# Tuning a minibinder against a putative CheW protein

The target is a putative CheW protein from an unclassified Anaeromyxobacter.

Target sequence: MSAKETRAADPAATDEGSEAILRERARELALAREEERADVRVILPFEVAGDRYAVEVVRVHQVLDASRVHPLLGAPRGVIGAIVGRTRPVPVLDLRSLLGLEGGGLSDLQRVVVVDDEGDLFGLAVERVGRRVEVPLSDLRAPEAGPFAWVTPDRCAVLDPSRLGAARERS

Starting binder: MSEEEREELKRSLRSMVKIFKRAMKRFGEDKMNPEGLESLSRFIREFLDEEEVEELIREFLEQ

Structure prediction before any mutation:
Amino acid sequence: MSAKETRAADPAATDEGSEAILRERARELALAREEERADVRVILPFEVAGDRYAVEVVRVHQVLDASRVHPLLGAPRGVIGAIVGRTRPVPVLDLRSLLGLEGGGLSDLQRVVVVDDEGDLFGLAVERVGRRVEVPLSDLRAPEAGPFAWVTPDRCAVLDPSRLGAARERS
Amino acid sequence: MSEEEREELKRSLRSMVKIFKRAMKRFGEDKMNPEGLESLSRFIREFLDEEEVEELIREFLEQ
């Protein structure tokens, strides 16, 4: 005799109630996932020249060790050389030069973030790569200038790969 | 290497040349210096035969 819970207990409805609860819970989770996907950006943060940058994860093809870079002496300004990824060579760009920063030599660069710009793969040589981060779209701010898509609240500049490897400049 | 893999390799090397040209244009350089061209040619030669290398370099020089 459990008089304590008799009013709330409905043993005969348990199986049907459980299915309805699970169905509603699943619907709620699907809606939350869809809304979260629409309202966030997932970025891969990294560091170069003492500052924090990022690129959207959907644009990232691969992350490689910078020790694999083959320097090309006399390469165009802004180009360090090339790296052979999984099956093919990828040019590696010097983000410091592209941003007008002064930096050290290749010894400071530890990783290459290979990005995809409409089928053109190129690598960004960086000092450190962090863990991916979800950022609410409402938190992203427009950059003042440069090859960036956004700036995060904690002052991380999110690069637009199309502005790094493109022939035309944006003012 | 299969024919399909070789065509993909050629496509990758053309894309790399395209990006090199974009970098030159971004910094106002209208041609690559001779040392840079030699380095690029040497790198490409690791993947392609002489005729393929000459073709790709010709495409690069034509802008």
């Amino acid at each position: 005799m459990s008089a304590k819970e008799t009013r709330a207990a409905d043993p005969a409805a348990t199986d049907e109630g459980s299915e309805a609860i699970l169905r509603e819970r699943a619907r709620e989770l699907a809606l939350a996932r869809e809304e979260e996907r629409a309202d966030v950006r997932v970025i891969l943060p990294f560091e170069v020249a003492g500052d924090r940058y990022a690129v959207e994860v959907v644009r990232v093809h691969q992350v490689l060790d910078a020790s694999r870079v083959h320097p090309l002496l006399g390469a165009p300004r802004g180009v360090i050389g090339a790296i052979v990824g999984r099956t093919r060579p990828v040019p590696v760009l010097d983000l410091r030069s592209l941003l007008g920063l002064e930096g050290g030599g290749l010894s400071d660069l530890q990783r290459v973030v290979v990005v995809d710009d409409e089928g053109d793969l190129f690598g960004l040589a960086v000092e450190r790569v962090g863990r991916r981060v979800e950022v609410p779209l409402s938190d992203l701010r427009a950059p003042e200038a440069g090859p960036f898509a956004w700036v995060t609240p904690d002052r991380c500049a999110v690069l637009d790969p199309s502005r790094l490897g493109a022939a035309r400049e944006r003012s | 290497m299969s024919e399909e893999e070789r065509e993909e390799l050629k496509r990758s090397l053309r894309s790399m040349v395209k990006i090199f040209k974009r970098a030159m244009k971004r910094f106002g350089e209208d041609k690559m210096n001779p040392e840079g061209l030699e380095s690029l040619s040497r790198f490409i030669r690791e993947f392609l035969d002489e005729e393929e290398v000459e073709e790709l370099i010709r495409e690069f020089l034509e802008q």

Every structure and binding outcome here comes from computational prediction, with nothing measured.

## Along the two helices

Problem: How do F20H, R22D and F27Y, in the binder's first helix, compare with the starting template?

Solution: The prediction is essentially unchanged. His20 keeps target Pro76 but loses Leu72, Val79 and Pro91, and Asp22 leaves target Gly165 and Ala166. Tyr27 adds a hydrogen bond to the target's Ser97 backbone, so gains may offset losses.

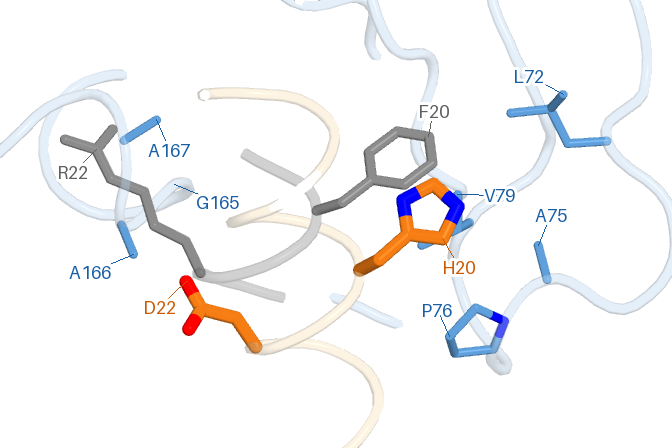
F20H and R22D near target Leu72, Pro76, Val79 and Ala166, with old side chains gray, new ones orange and target residues blue. These views use one predicted model apiece and draw its polar contacts as dashes; the text counts only contacts that most of the models share.

Problem: What happens with R22W, K25E and, in the second helix, F43L?

Solution: The modelled interface deteriorates. Trp22 trades target Gly165 and Ala166 for Leu98, while Glu25 makes no lasting contact. Phe43 reaches target His70, Leu72, Ala82 and Pro89, but leucine keeps only Leu72, a plausible cost that this variant does not isolate.

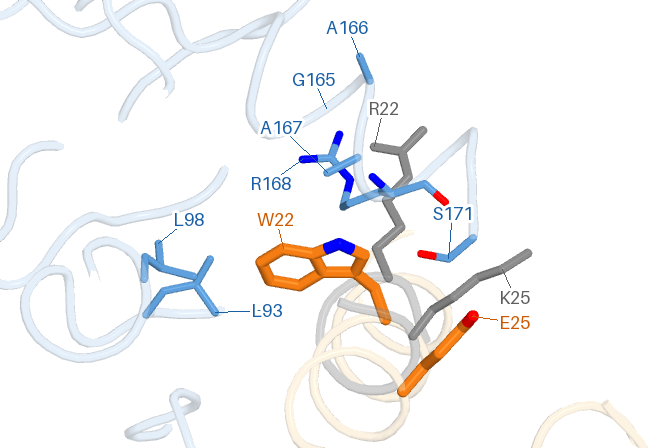
R22W and K25E near target Leu98, Gly165 and Ala166.

Problem: What does S15E do in the first helix?

Solution: It is strongly disfavored by the calculation. Ser15 hydrogen-bonds to target Asp120, whereas glutamate puts one negative charge beside another, probably causing repulsion. Binder Lys18 also loses its salt bridge to Asp120.

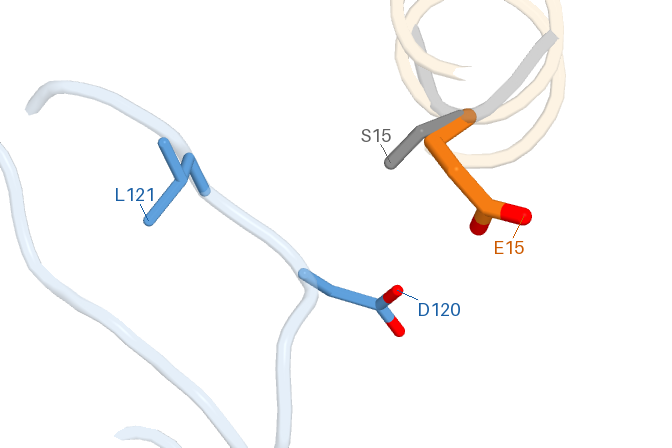
S15E beside target Asp120 and Leu121.

Problem: How do L13F, M16Q and F47I fare across both helices?

Solution: They come out far behind in the prediction, without a reliable binding arrangement. The template's Leu13, Met16 and Phe47 lie against target Pro89, Pro91 and Val84, respectively. Reshaping this nonpolar surface and adding a polar glutamine may spoil the fit, though no single mutation can be blamed.

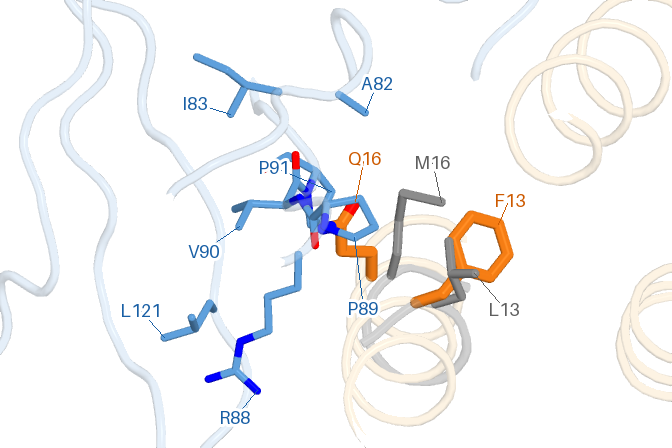
M16Q and L13F, overlaid on the template's pose, near target Pro89 and Pro91.

Problem: What about I19F, A23K and F47V?

Solution: The trio is predicted to be highly damaging, and the binder's placement becomes uncertain. In the template, Ile19 rests on target Pro91 and Phe122, and Ala23 skims Pro76, Arg77 and Val79. Larger residues might crowd these sites, while valine at 47 may fall short of target Val84.

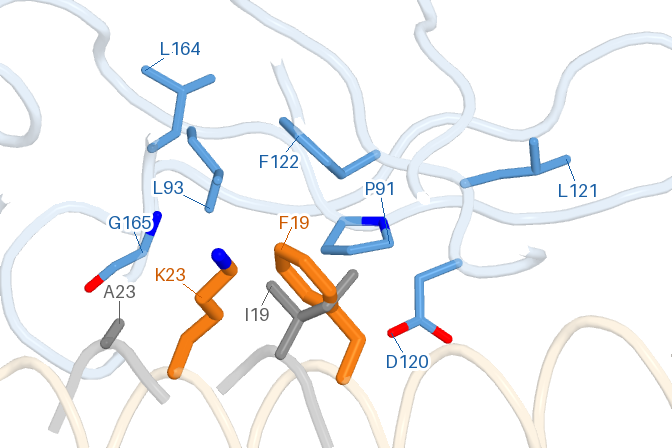
I19F and A23K near target Pro91, Leu93 and Phe122.

Problem: What follows from F43V alone?

Solution: The modelled interface deteriorates sharply. Valine only grazes target Leu72 and Pro89, abandoning His70 and Ala82. Both side chains are hydrophobic, so the ring's breadth and reach seem to matter.

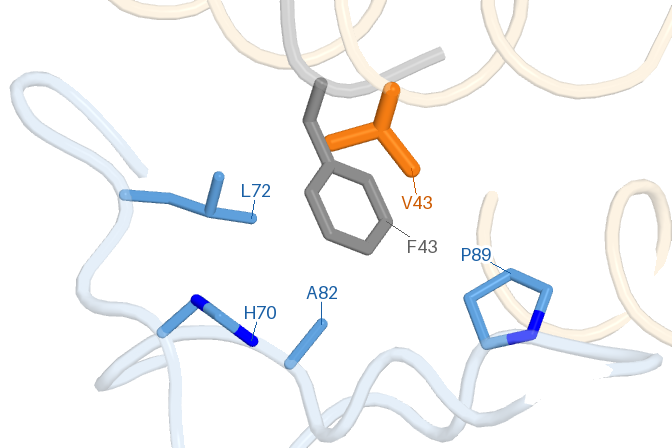
F43V facing target His70, Leu72, Ala82 and Pro89.

Problem: How does F47H fare, one turn along the second helix?

Solution: The calculation heavily disfavors it and finds no dependable pose. Phe47 covers target Val84, and histidine is smaller and more polar. Together with the isoleucine and valine variants, this suggests a need for a large nonpolar ring.

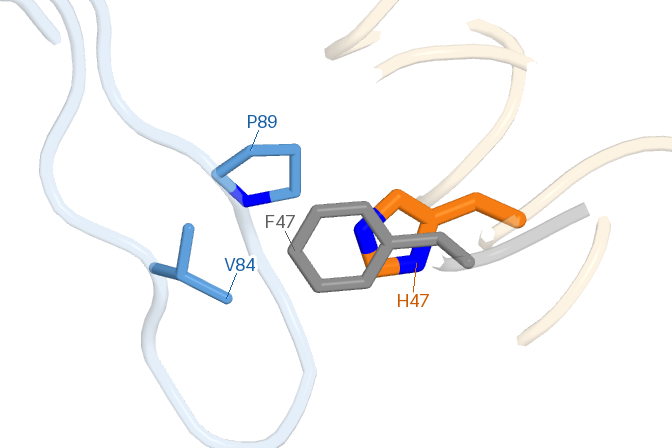
F47H near target Val84 and Pro89.

Problem: What comes of L9Y, M16V and F27D along the first helix?

Solution: This variant falls far behind in the prediction. Tyr9 and Val16 still touch target Pro89 and Pro91, respectively. Asp27 exchanges broad packing for a salt bridge to target Arg77, while binder Phe20 slips off Leu72 and Val79. The new charge pair evidently cannot rescue the combination.

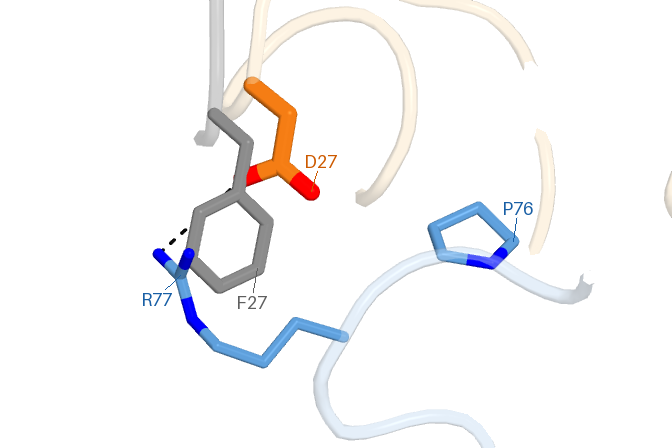
F27D near target Pro76 and Arg77, with the old binder overlaid on the new pose.

Problem: What does S39F do to the second helix?

Solution: It is predicted to be severely damaging, leaving no trustworthy pose. Ser39 sits against target Leu72 and hydrogen-bonds to the Leu73 backbone. Phenylalanine lacks the hydroxyl and is probably too bulky for so close an approach.

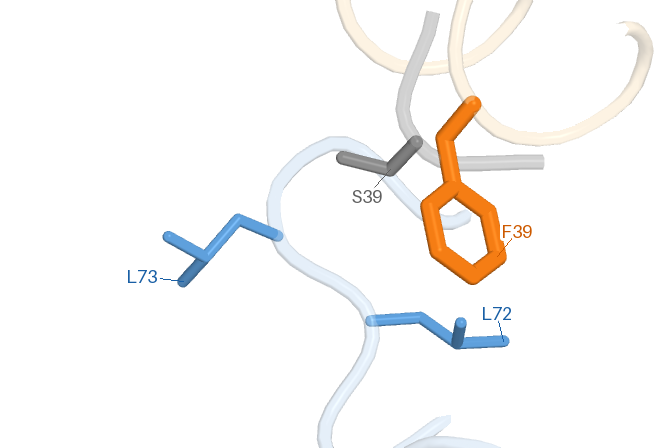
S39F beside target Leu72 and Leu73.

## The first helix and the connecting loop

Problem: What is the effect of R26P, near the end of the first helix?

Solution: The calculation disfavors it. Arg26 hydrogen-bonds to the target's Leu98 backbone, whereas proline simply rests on Gly165. Proline may also distort the helix, and new bonds from binder Arg22 to the target backbone do not appear to compensate.

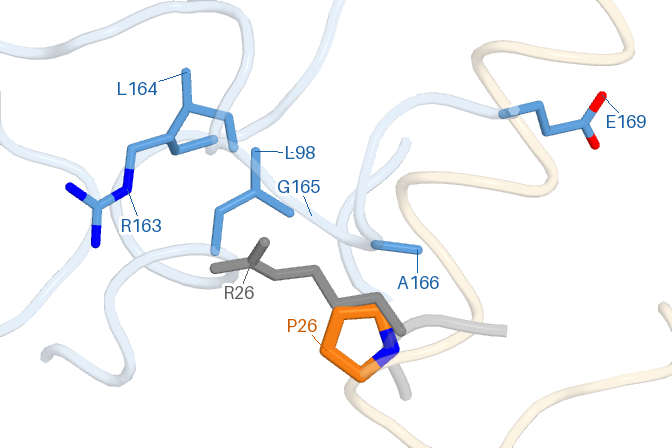
R26P near target Leu98 and Gly165.

Problem: How does L13Y compare with the template?

Solution: It comes out behind in the prediction. Tyrosine lies against target Pro89 just as leucine does, so the contacts leave the decline unexplained.

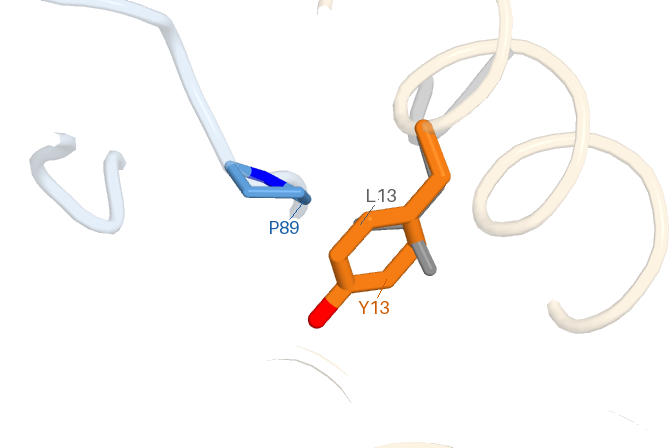
L13Y beside target Pro89.

Problem: What happens when L13Q and A23F join the loop mutation N33Q?

Solution: The modelled interface deteriorates markedly. Gln13 barely reaches target Pro89, and Gln33, like asparagine, only brushes Gly74. Phe23 reaches target Leu93, Leu98, Phe122, Leu164 and Gly165, but binder Glu35 and Phe43 lose Leu73 and Leu72. The ring might pry the second helix away, although Gln13 could equally be responsible.

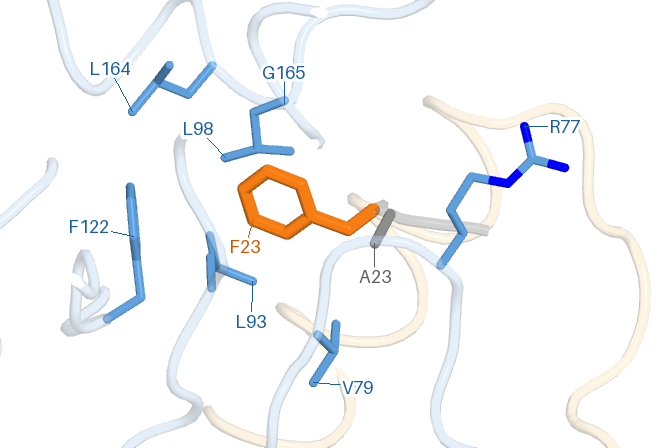
A23F among target Leu93, Leu98, Phe122 and Leu164.

Problem: How do F20L, R22V and F43I perform together?

Solution: They are strongly disfavored by the calculation, with no convincing placement. The mutations remove both rings resting on target Leu72, along with the arginine beside Gly165 and Ala166. Since F43V alone is so costly, losing Phe43 is a likely contributor.

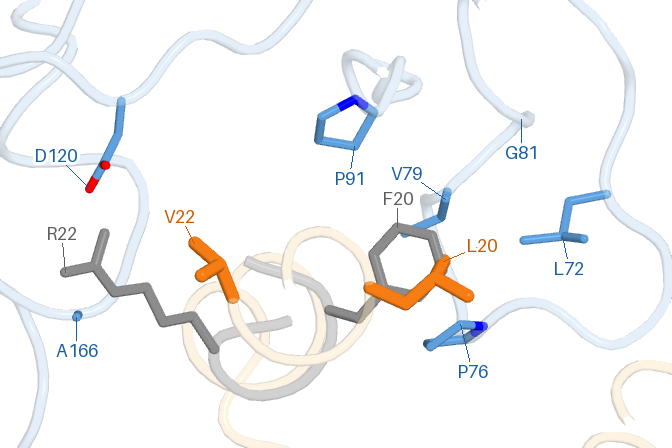
F20L and R22V near target Leu72, Val79, Pro91 and Ala166.

Problem: What does F27E do by itself?

Solution: It is predicted to be tolerated, without gain, so the template stays. Glutamate gives up target Gly78, Ser97 and Leu98 but lies against Pro76 and Arg77, hydrogen-bonding to the latter's backbone. Binder Ser15 and Lys18 lose their bonds to target Asp120, suggesting that neither is indispensable.

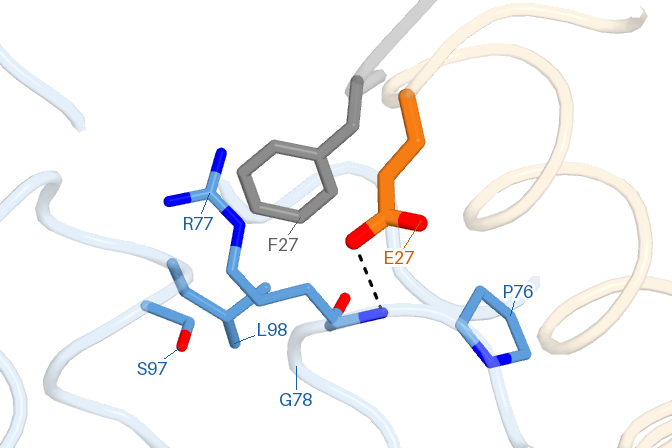
F27E near target Pro76, Arg77 and Leu98.

Problem: And F20V by itself?

Solution: The prediction hardly moves, and the template is retained. Valine keeps target Pro76 but loses Leu72, Val79 and Pro91. Binder Glu29 and Asn33 gain hydrogen bonds to the target's Arg77 and Gly74 backbones, perhaps compensating as the loop settles closer.

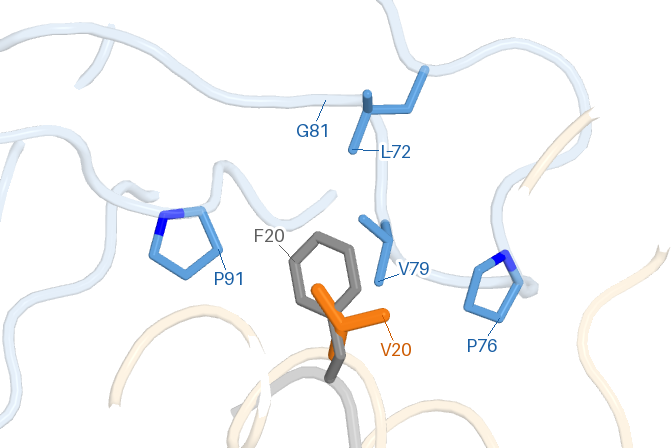
F20V near target Leu72, Pro76, Val79 and Pro91.

Problem: What does A23V change, one turn further along?

Solution: The modelled interface improves, and this variant becomes the template. Where alanine only skims the target, valine nestles against Gly78, Val79 and Leu93. It seems to fill a small hydrophobic hollow, outweighing the contacts that binder Phe20 and Phe43 lose with target Pro76 and Leu72.

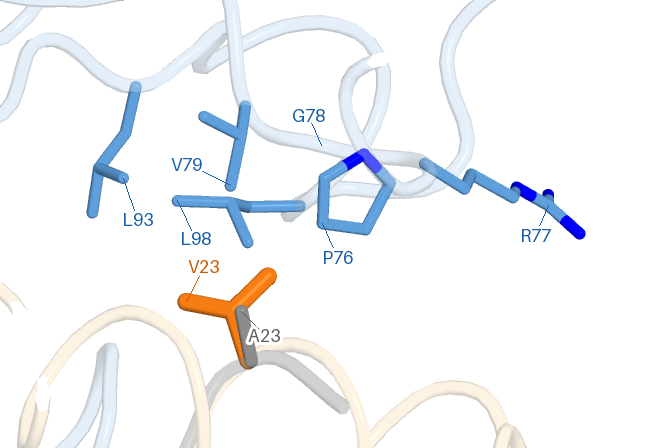
A23V among target Gly78, Val79 and Leu93.

Problem: With Val23 in place, how do F20I and the loop mutations E29Y and N33P fare?

Solution: They come out ahead in the prediction, and all are carried into the template. Ile20 keeps target Val79 and Pro91 while releasing Leu72. Tyr29 lies against target Pro76 and Arg77, which glutamate merely grazes, and hydrogen-bonds to the Arg77 backbone. Pro33 gives up a hydrogen bond to target Gly74 but may stiffen the loop. Tyrosine's added packing is a plausible benefit, though the credit cannot be divided.

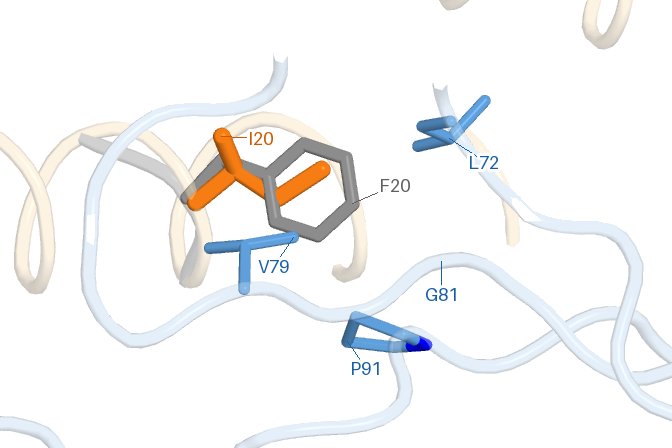
F20I near target Leu72, Val79 and Pro91.

## Helix faces and edges

Problem: What do K10M, I19V and R42E do to this template?

Solution: The calculation is indifferent, so none is kept. Positions 10 and 42 make no lasting target contact before or after. Val19 retains target Pro91 and Phe122 and adds Leu93 and Asp120, suggesting that either branched side chain fits.

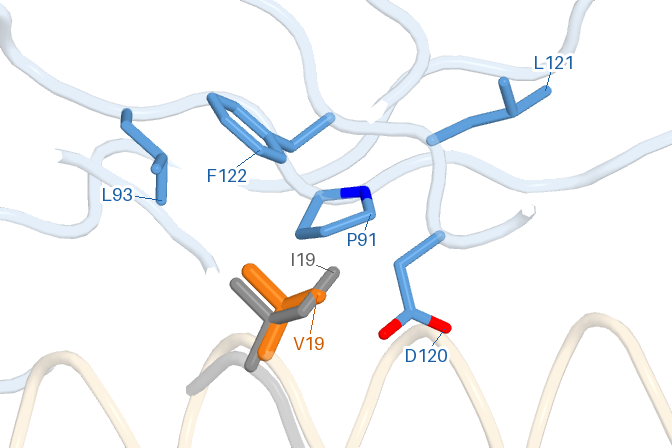
I19V near target Pro91, Leu93, Asp120 and Phe122.

Problem: How does L9M fare, early in the first helix?

Solution: It is predicted to be tolerated but no better, and Leu9 stays. Both residues rest on target Pro89, which apparently accepts either nonpolar chain.

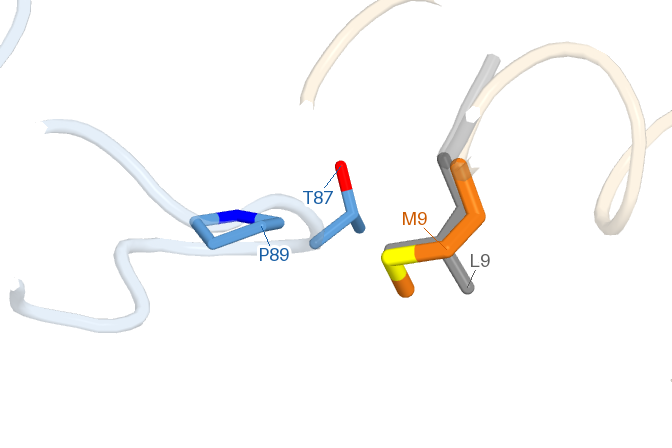
L9M near target Thr87 and Pro89.

## What this target wants

The best design carries F20I, A23V, E29Y and N33P. It comes out far ahead of the start in the prediction, with a confidently modelled interface.

Final binder: MSEEEREELKRSLRSMVKIIKRVMKRFGYDKMPPEGLESLSRFIREFLDEEEVEELIREFLEQ

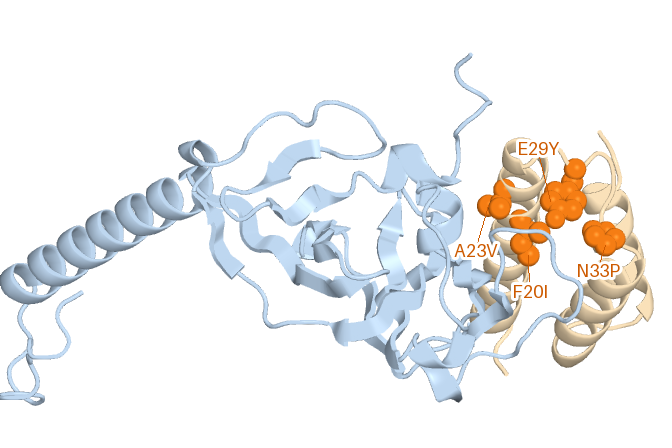
The final complex, with the target pale blue, the binder pale orange and side chains that differ from the start as orange spheres.

The predictions favor a nonpolar first-helix face, with binder Leu9, Leu13, Met16, Ile19 and Ile20 covering target Val79, Pro89, Pro91 and Phe122. Position 23 does best with a compact hydrophobic valine against target Gly78, Val79 and Leu93. On the second helix, the calculations prefer Phe43 over target His70, Ala82 and Pro89, and Phe47 over Val84.

Polar contacts frame this core. The models favor small, uncharged Ser15 beside target Asp120, and Ser39 and Arg26 bonding to the target backbone at Leu73 and Leu98. Binder Tyr29, against target Pro76 and Arg77, is favored in combination with Ile20 and Pro33. Positions 20 and 27 tolerate losing their rings.

The predictions argue against a negative charge at 15, tyrosine at 13, proline at 26, bulk at 39, and smaller replacements for Phe43 or Phe47. Large residues at 23 are also suspect, although they appear only alongside other mutations.